The target is a STAS/SEC14 domain-containing protein from Zhouia.

Target sequence: MNEKYKYYYDPNTRILYRAHYGNISIEDIFESWNLAIKNNLIPKDVNGFILDYRDANLNVNLADHKKIIAYFDTREDQFGGKKFAVLVDTPKNTVVPFVIEHTPKHYILKTFTTEEAAIDWMLNNEYP

Starting minibinder sequence: MSEKELVKKLVKNFKRLRSEKWREYNRVTRSKGDTEEAKKKKRRIKKKIEEWEKAIKNLEESNL

Modelled complex:
């Protein structure tokens, strides 16, 4: 198991959970998603993703937010139209996700501080 | 979007996130009562709420 992140798929909700730990760079984000795709860890019927950064530090420059968007936008087979709920525990970790949320892209992203709020959003089809 | 509008959106977002933490606090009260485990969890949640309140205050003061 990679100690920087863990995967869990709930087949009842079809939500793929990914928990992150430690300092997370943009390279860590891309590597972890590259491995998930390569290893077929993303079910074809996935409803959406919960990315849990509550025990992590997002060490990503704000100027790099468009690189993150481009990564997912160029992989529409896996990510187009999908919801990404980002769990944050600090205001600092919210800034880059907040900018991504409000930038045009082919997927949907919103921040939450609780798993319950993220699941409610994921299952209710409400836009942010 | 103007800088003033961006700050307003960020403040609104932080207030929404703070509200999520208050709901979590209240759920612990409803489901676990006043056990020592519940009290410890509520103290952790309240410390997080205070971080969000400080961030909101800082943003509101910088926008004045």
């Amino acid at each position: 198991m990679n100690e920087k992140y863990k995967y869990y798929y709930d087949p009842n909700t079809r939500i793929l959970y990914r928990a992150h730990y430690g300092n997370i760079s943009i390279e860590d984000i891309f590597e972890s998603w590259n491995l998930a795709i390569k290893n077929n860890l993303i079910p074809k019927d996935v409803n959406g993703f919960i990315l849990d950064y509550r025990d992590a530090n997002l060490n990503v420059n704000l100027a790099d937010h468009k690189k993150i968007i481009a990564y997912f936008d160029t992989r529409e087979d896996q990510f187009g139209g999908k919801k990404f709920a980002v769990l944050v525990d600090t205001p600092k970790n919210t800034v880059v996700p907040f900018v991504i949320e409000h930038t045009p892209k082919h997927y949907i992203l919103k921040t939450f501080t609780t798993e319950e709020a993220a699941i409610d959003w994921m299952l209710n089809n409400e836009y942010p | 979007m103007s800088e003033k509008e961006l700050v307003k959106k960020l403040v609104k977002n932080f207030k929404r996130l703070r509200s999520e933490k208050w709901r979590e606090y209240n759920r612990v009260t409803r489901s676990k009562g006043d056990t020592e485990e519940a009290k410890k969890k509520k103290r952790r949640i309240k410390k997080k709420i205070e971080e969000w309140e400080k961030a909101i205050k800082n943003l509101e003061e910088s926008n004045l």

All structures and outcomes here are computed, so each statement about affinity is a prediction rather than a measurement.

Round 1 makes V11I/E20Q in the starting binder. V11 has no steady target contact, while E20 packs on target F112 and A117 and hydrogen-bonds to T113 and the T114 backbone. The pair is expected to enhance affinity, and becomes the template, the best design so far, on which further mutations are made. I11 also lacks steady contact, and Q20 keeps all but the T114 bond. Removing a negative charge near the target's acidic E116 may help, though neither mutation is tested alone.

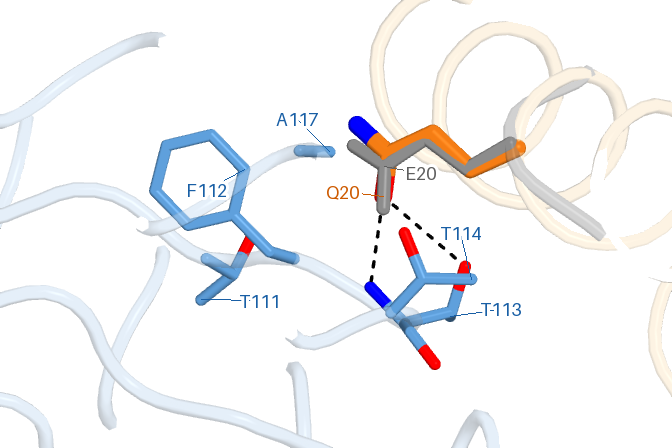
E20Q is shown with target T111, F112, T113, T114 and A117, with the old side chain gray, the new one orange and the target residues blue. Throughout, dashed lines are the polar contacts of just the one model drawn; a bond that most other predictions lack is treated as absent in the text.

Round 2 tries F14M/L17F, both in the binder's first helix. F14 rests on target P91 and T94; L17 lies against the target strand at T111 and F112, and packs on and makes a backbone hydrogen bond to T113. Affinity is expected to stay about the same, so the template stands. F17 reaches target V88 and T94 but loses the backbone bond, while M14 keeps only P91. Gains and losses may cancel.

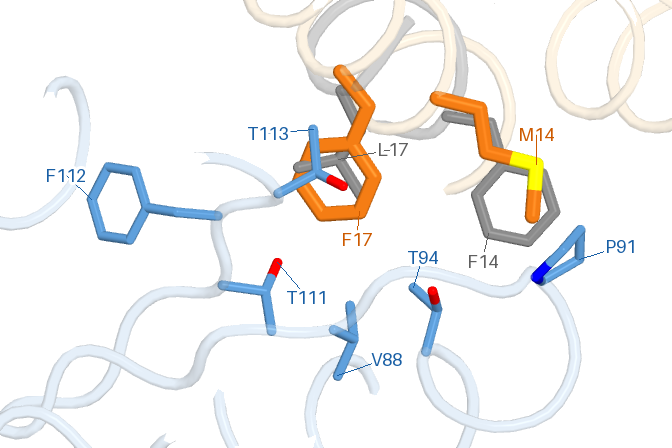
L17F and F14M appear with target V88, P91, T94 and T111 to T113.

In round 3, M1Q/L17G changes a terminal residue that grazes target H102 and the leucine lying on T111 to T113. No appreciable change in affinity is expected, and neither mutation is kept. Q1 has no steady contact, and G17 retains only the backbone bond to T113. Binder E51 and W52 gain contacts with target P91 and D89, respectively, which may offset the missing side chain.

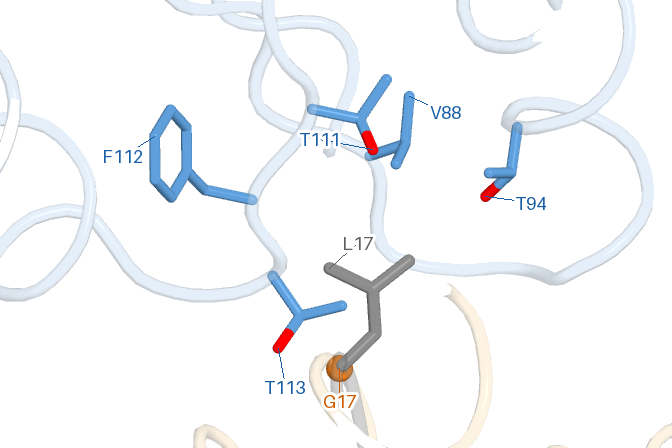
L17G is drawn beside target V88, T94 and T111 to T113.

Round 4 introduces L10W/F14Y, where L10 touches target F98 and F14 touches P91 and T94. This variant is expected to leave affinity essentially unchanged and is set aside. W10 spreads over target T94, V95 and F98, and Y14 adds hydrogen bonds to T94 and the P91 backbone. However, binder L6 and K9 lose F98, so the larger rings seem to redistribute contact without improving it.

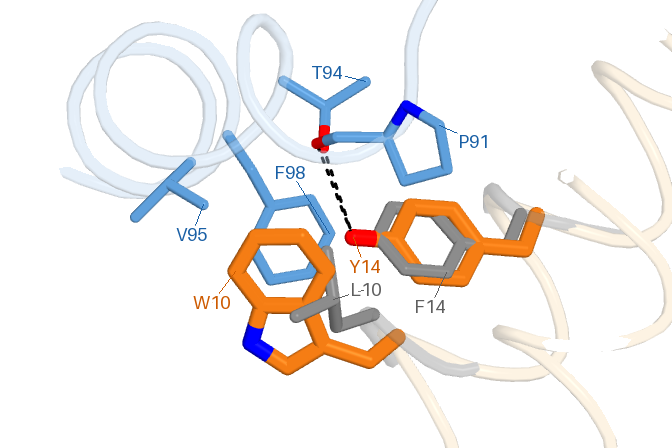
F14Y and L10W are shown with target P91, T94, V95 and F98.

Round 5 combines L17S/E51D. L17 covers target T111 to T113, while E51, in the binder's second helix, only skims the loop at D89 and T90 and the adjoining P91. The combination is expected to reduce affinity greatly. S17 scarcely reaches T113, D51 scarcely reaches P91, and binder N13 and R16 lose side-chain hydrogen bonds to target T111. Since glycine was tolerated at 17, lost bulk is an incomplete explanation; the weakened bonding along the strand, or E51D, may matter too.

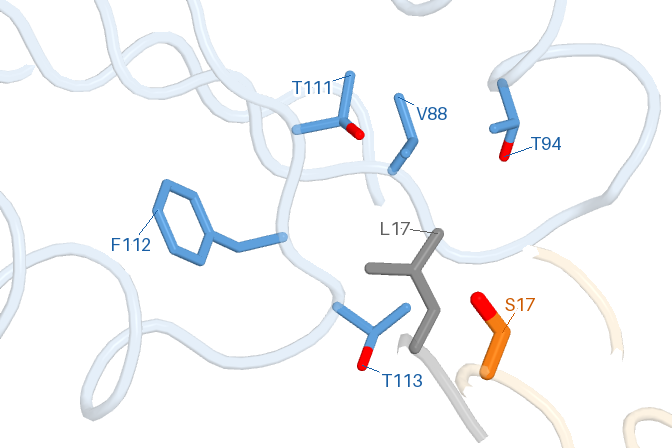
L17S appears with target V88, T94 and T111 to T113.

Round 6 tests K9Q/E24D at residues that pack on target F98 and T114, respectively. Affinity is expected to fall, and the template is retained. Both new residues keep those partners, so the contacts do not explain the decline. Aspartate generally favors a helix less than glutamate does, which could contribute.

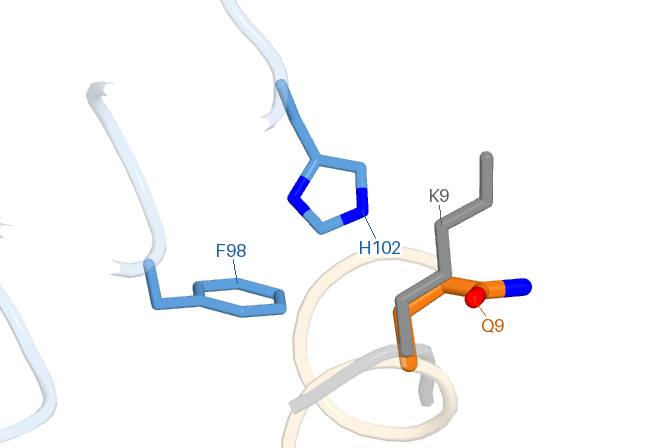
K9Q is drawn with target F98 and H102.

The mutations of round 7 are L17V/K21R. L17 lies along target T111 to T113, and K21 packs on T113 while forming a salt bridge with D89. Together they are expected to reduce affinity. V17 touches only T113, and R21 makes just glancing contact with D89 and T113. The lost salt bridge is a plausible cause, suggesting that positive charge needs the right geometry, but valine may share the responsibility.

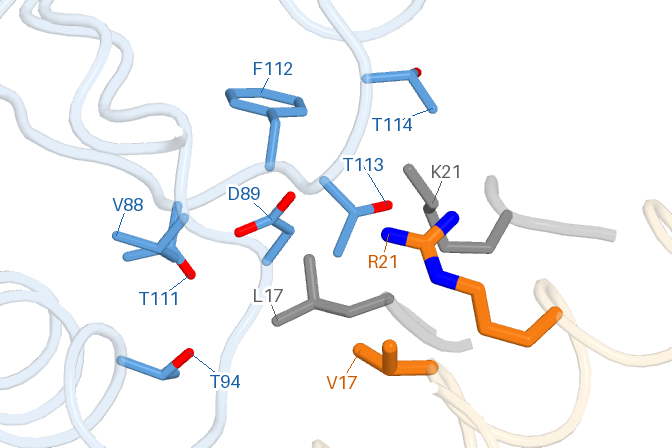
L17V and K21R are shown among target V88, D89, T94 and T111 to T114.

Round 8 applies K9E/L17I to the lysine on target F98 and the leucine on T111 to T113. The expected effect is reduced affinity. E9 still touches F98, but I17 keeps only T113 and the binder shifts on the target. Isoleucine, like valine, branches close to the backbone and may fit poorly against this strand. The charge reversal could also count, since F98 lies near the target's E101.

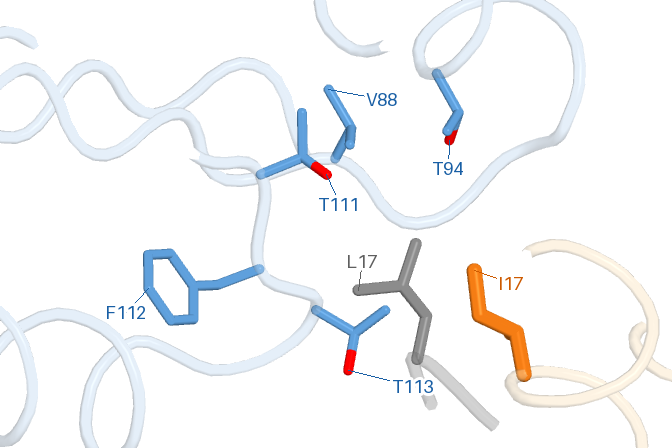
L17I is drawn with target V88, T94 and T111 to T113.

Round 9 makes M1V/A55K. M1 brushes target H102, and A55, in the second helix, packs on P91. The pair is expected to lower affinity. V1 has no steady contact, while K55 still meets P91. The contacts reveal little, though a long, charged side chain may suit the nonpolar proline ring less well than a methyl group does.

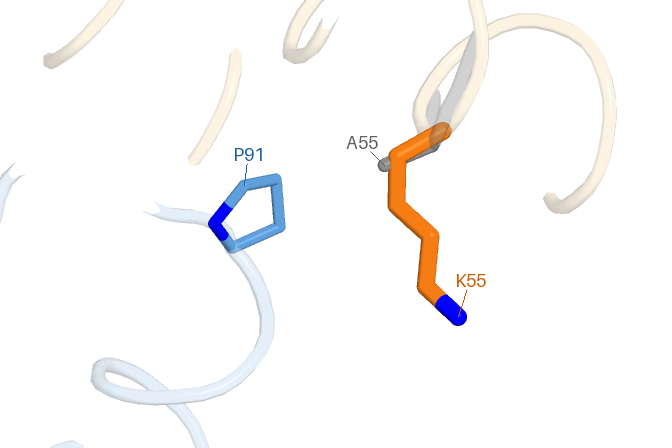
A55K is shown against target P91.

In round 10, E24L/E51W replaces two glutamates, the first packed on target T114 and the second at the fringe of D89, T90 and P91. A reduction in affinity is expected. L24 keeps T114 and W51 now packs on T90, so no lost contact accounts for the result. These may be partly exposed sites where nonpolar groups gain too little burial to be useful.

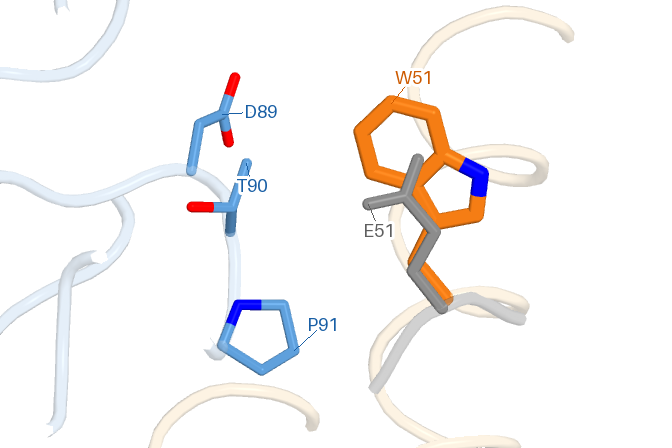
E51W appears beside target D89, T90 and P91.

Round 11 brings in K9Y/R27Y. K9 lies on target F98, and R27 both packs on and forms a salt bridge with E116. The two tyrosines are expected to reduce affinity. Y9 stays on F98, but Y27 has no steady target contact, and binder N13 loses its bond to T111. Giving up the charge pair at this end of the interface is a likely cost.

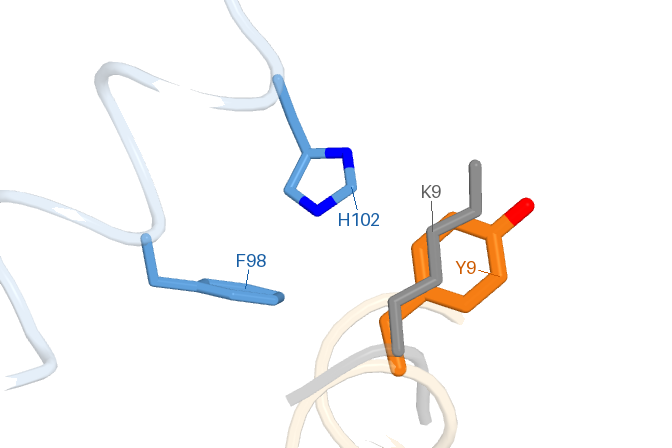
K9Y is drawn with target F98 and H102.

Round 12 alters adjacent residues with Q20N/K21P. Q20 packs on target F112 and A117 and hydrogen-bonds to T113, while K21 engages D89 and T113. Affinity is expected to drop sharply. The model cannot place this binder reliably, so its contacts are unknown. Proline lacks the backbone NH that a helix needs and probably distorts this segment, while asparagine may be too short to replace glutamine.

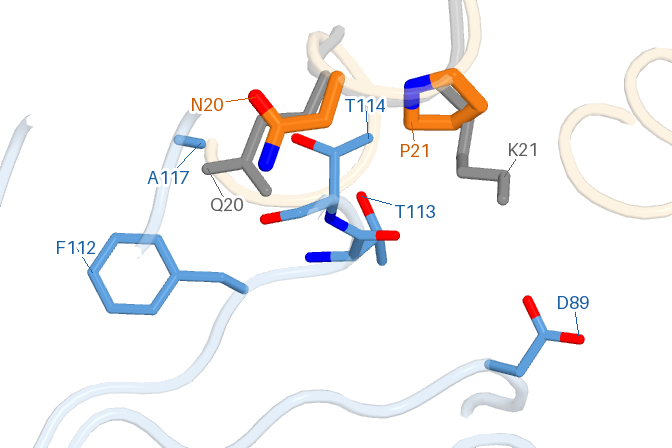
Q20N and K21P, with the variant overlaid on the template's pose, are shown with target D89, F112, T113, T114 and A117.

Round 13 examines L6Y/W52S. L6 touches target F98, while W52 extends from the second helix onto V88, T90, P91 and T113. These mutations are expected to reduce affinity severely. Again, no dependable binding arrangement emerges. Serine cannot fill the space of a tryptophan that spans two stretches of the target, which makes W52S the likelier cause, although L6Y is not separately tested.

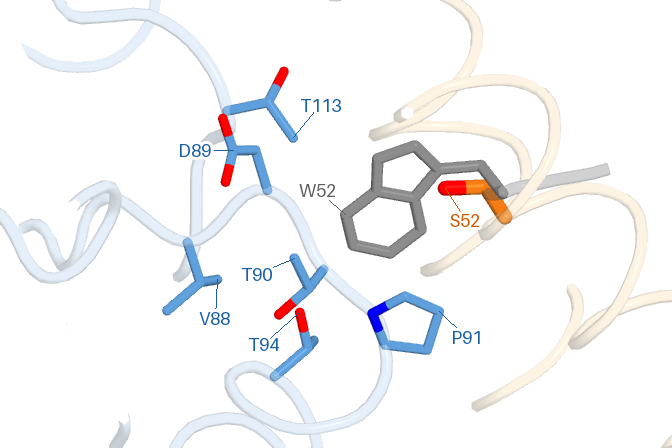
W52S is shown with target V88, D89, T90, P91, T94 and T113.

Round 14 pairs N13F/Q20H. N13 packs on target F98 and hydrogen-bonds to T111; Q20 contacts F112, T113 and A117. A large loss of affinity is expected. F13 packs on T94, F98 and T111, but H20 has no steady contact, and binder R16 loses its hold on K110 and the T111 backbone. The added packing apparently cannot replace the hydrogen bonds along the target strand.

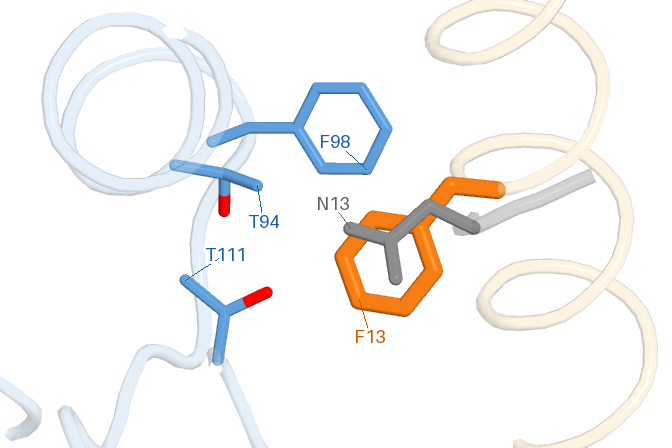
N13F is drawn with target T94, F98 and T111.

In round 15, K9A/W52F trims the lysine on target F98 and the tryptophan on V88, T90, P91 and T113. Affinity is expected to remain similar, and the template is unchanged. A9 hardly reaches F98, while F52 packs on D89, T90, P91, T94 and T113. A smaller aromatic ring thus seems adequate at 52, and close packing from position 9 appears dispensable in this combination.

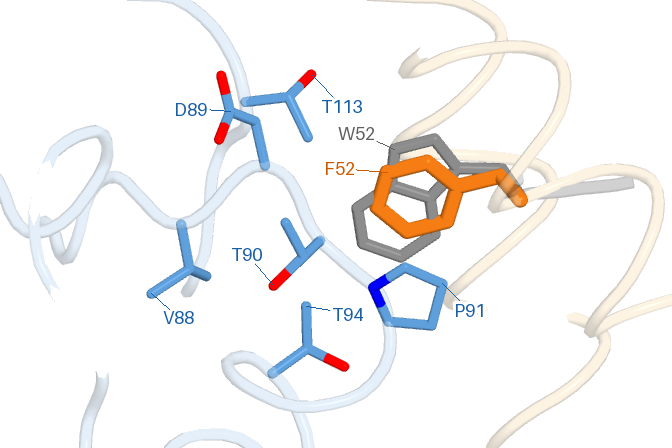
W52F appears with target V88, D89, T90, P91, T94 and T113.

Round 16 tries R27K/A55K, changing the binder's partners for target E116 and P91. The variant is expected to reduce affinity. K27 preserves the salt bridge but loses arginine's packing on E116, and K55 remains on P91. Both variants containing A55K fare worse, which casts suspicion on that mutation without isolating it.

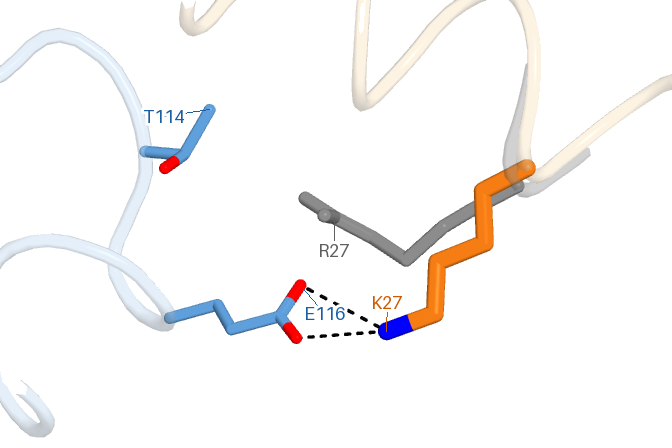
R27K is shown with target T114 and E116.

Round 17 makes Q20W/E24D, where Q20 sits against target F112, T113 and A117, and E24 against T114. This is expected to reduce affinity substantially. W20 merely grazes T113, D24 loses steady contact, and binder K21 no longer packs on T113. E24D also appeared in the milder decline of round 6, so the bulky ring probably adds harm at a site suited to a slender hydrogen-bonding side chain.

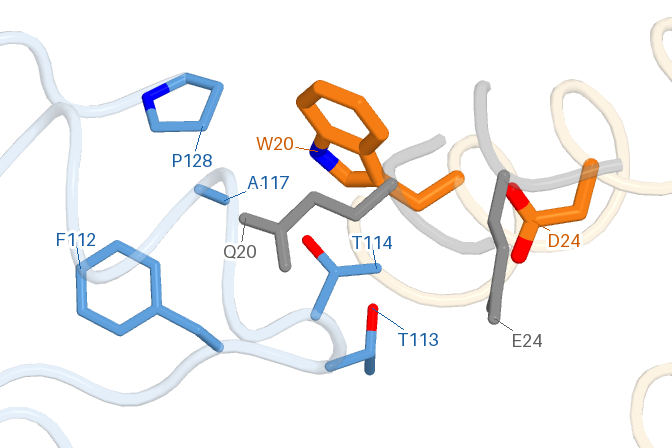
Q20W and E24D are drawn with target F112, T113, T114, A117 and P128.

Round 18 applies K9H/K21D to the lysine on target F98 and the lysine that engages D89 and T113. Affinity is expected to be much lower. H9 keeps F98, and D21 packs on and hydrogen-bonds to T113, but the salt bridge is gone and binder L17 and Q20 each lose a bond to T113. Binder E24 also comes close to target E116. Extra negative charge probably suits this acidic surface poorly.

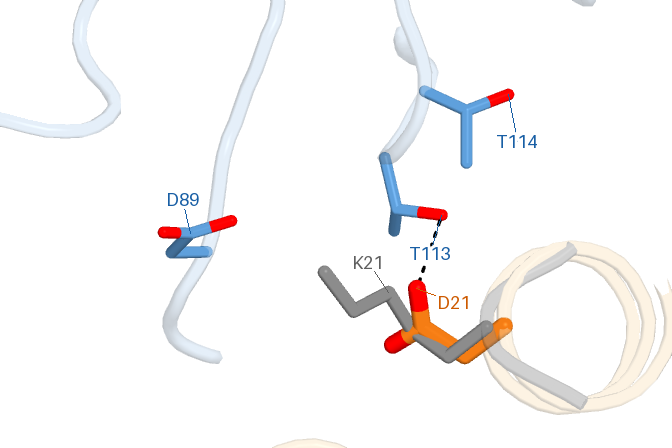
K21D is shown with target D89, T113 and T114.

Round 19 introduces L6M/N13T. Both original residues pack on target F98, and N13 also hydrogen-bonds to T111. The pair is expected to enhance affinity and becomes the new template. M6 and T13 both stay on F98, although the bond from position 13 to T111 disappears. With no new contact to explain the gain, one possibility is that flexible methionine and threonine's methyl group fit the aromatic ring better.

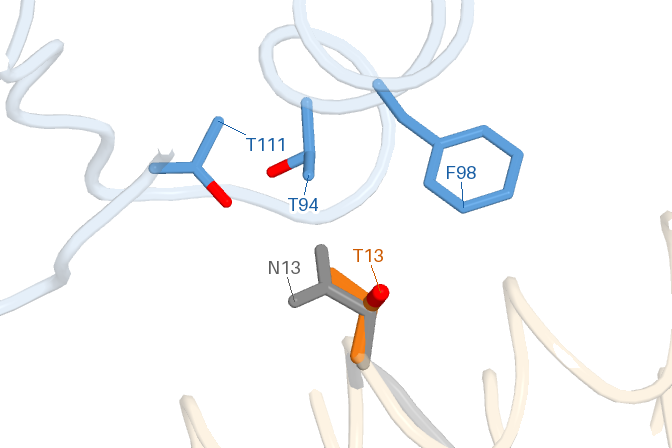
N13T appears with target T94, F98 and T111.

The best design overall carries L6M/V11I/N13T/E20Q. Its interface is modelled with confidence, and it is expected to have much higher affinity than the starting binder.

Final sequence: MSEKEMVKKLIKTFKRLRSQKWREYNRVTRSKGDTEEAKKKKRRIKKKIEEWEKAIKNLEESNL

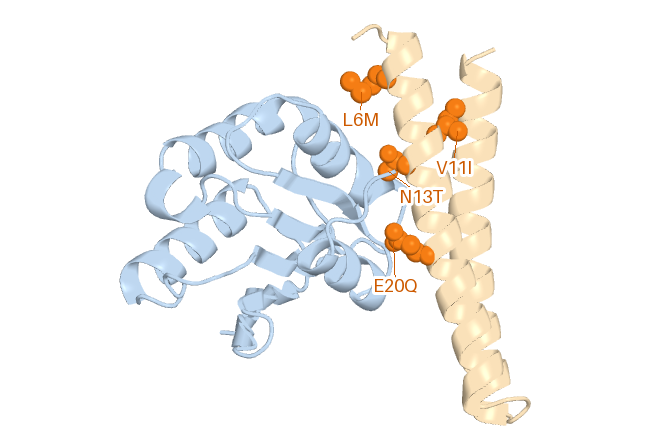
The whole final complex is shown with the target pale blue, the binder pale orange and the side chains that differ from the start as orange spheres.

For this target, the predictions favor a binder that covers the exposed F98 and P91 with largely nonpolar groups. Binder M6, L10 and T13 surround F98, with K9 alongside, while F14 and a small A55 meet P91. Position 52 appears to need an aromatic ring, tryptophan or phenylalanine, against the target's V88 to P91 segment and T113.

Along target T111 to T113, the predictions favor hydrogen bonds from binder R16 and Q20, with leucine at 17, where phenylalanine and glycine are also tolerated. The acidic target residues are best matched by positive charges: binder K21 and K48 for D89, and R27 for E116. Glutamate remains the preferred residue at 24, beside target T114.

Since every round pairs two mutations, the cautions are inferences. The predictions argue against rings at binder position 20, proline or acid at 21, serine at 52, lysine at 55, and serine, valine or isoleucine at 17. They also give little support to adding bulk for extra contact, especially where it displaces the hydrogen bonds and salt bridges already in place.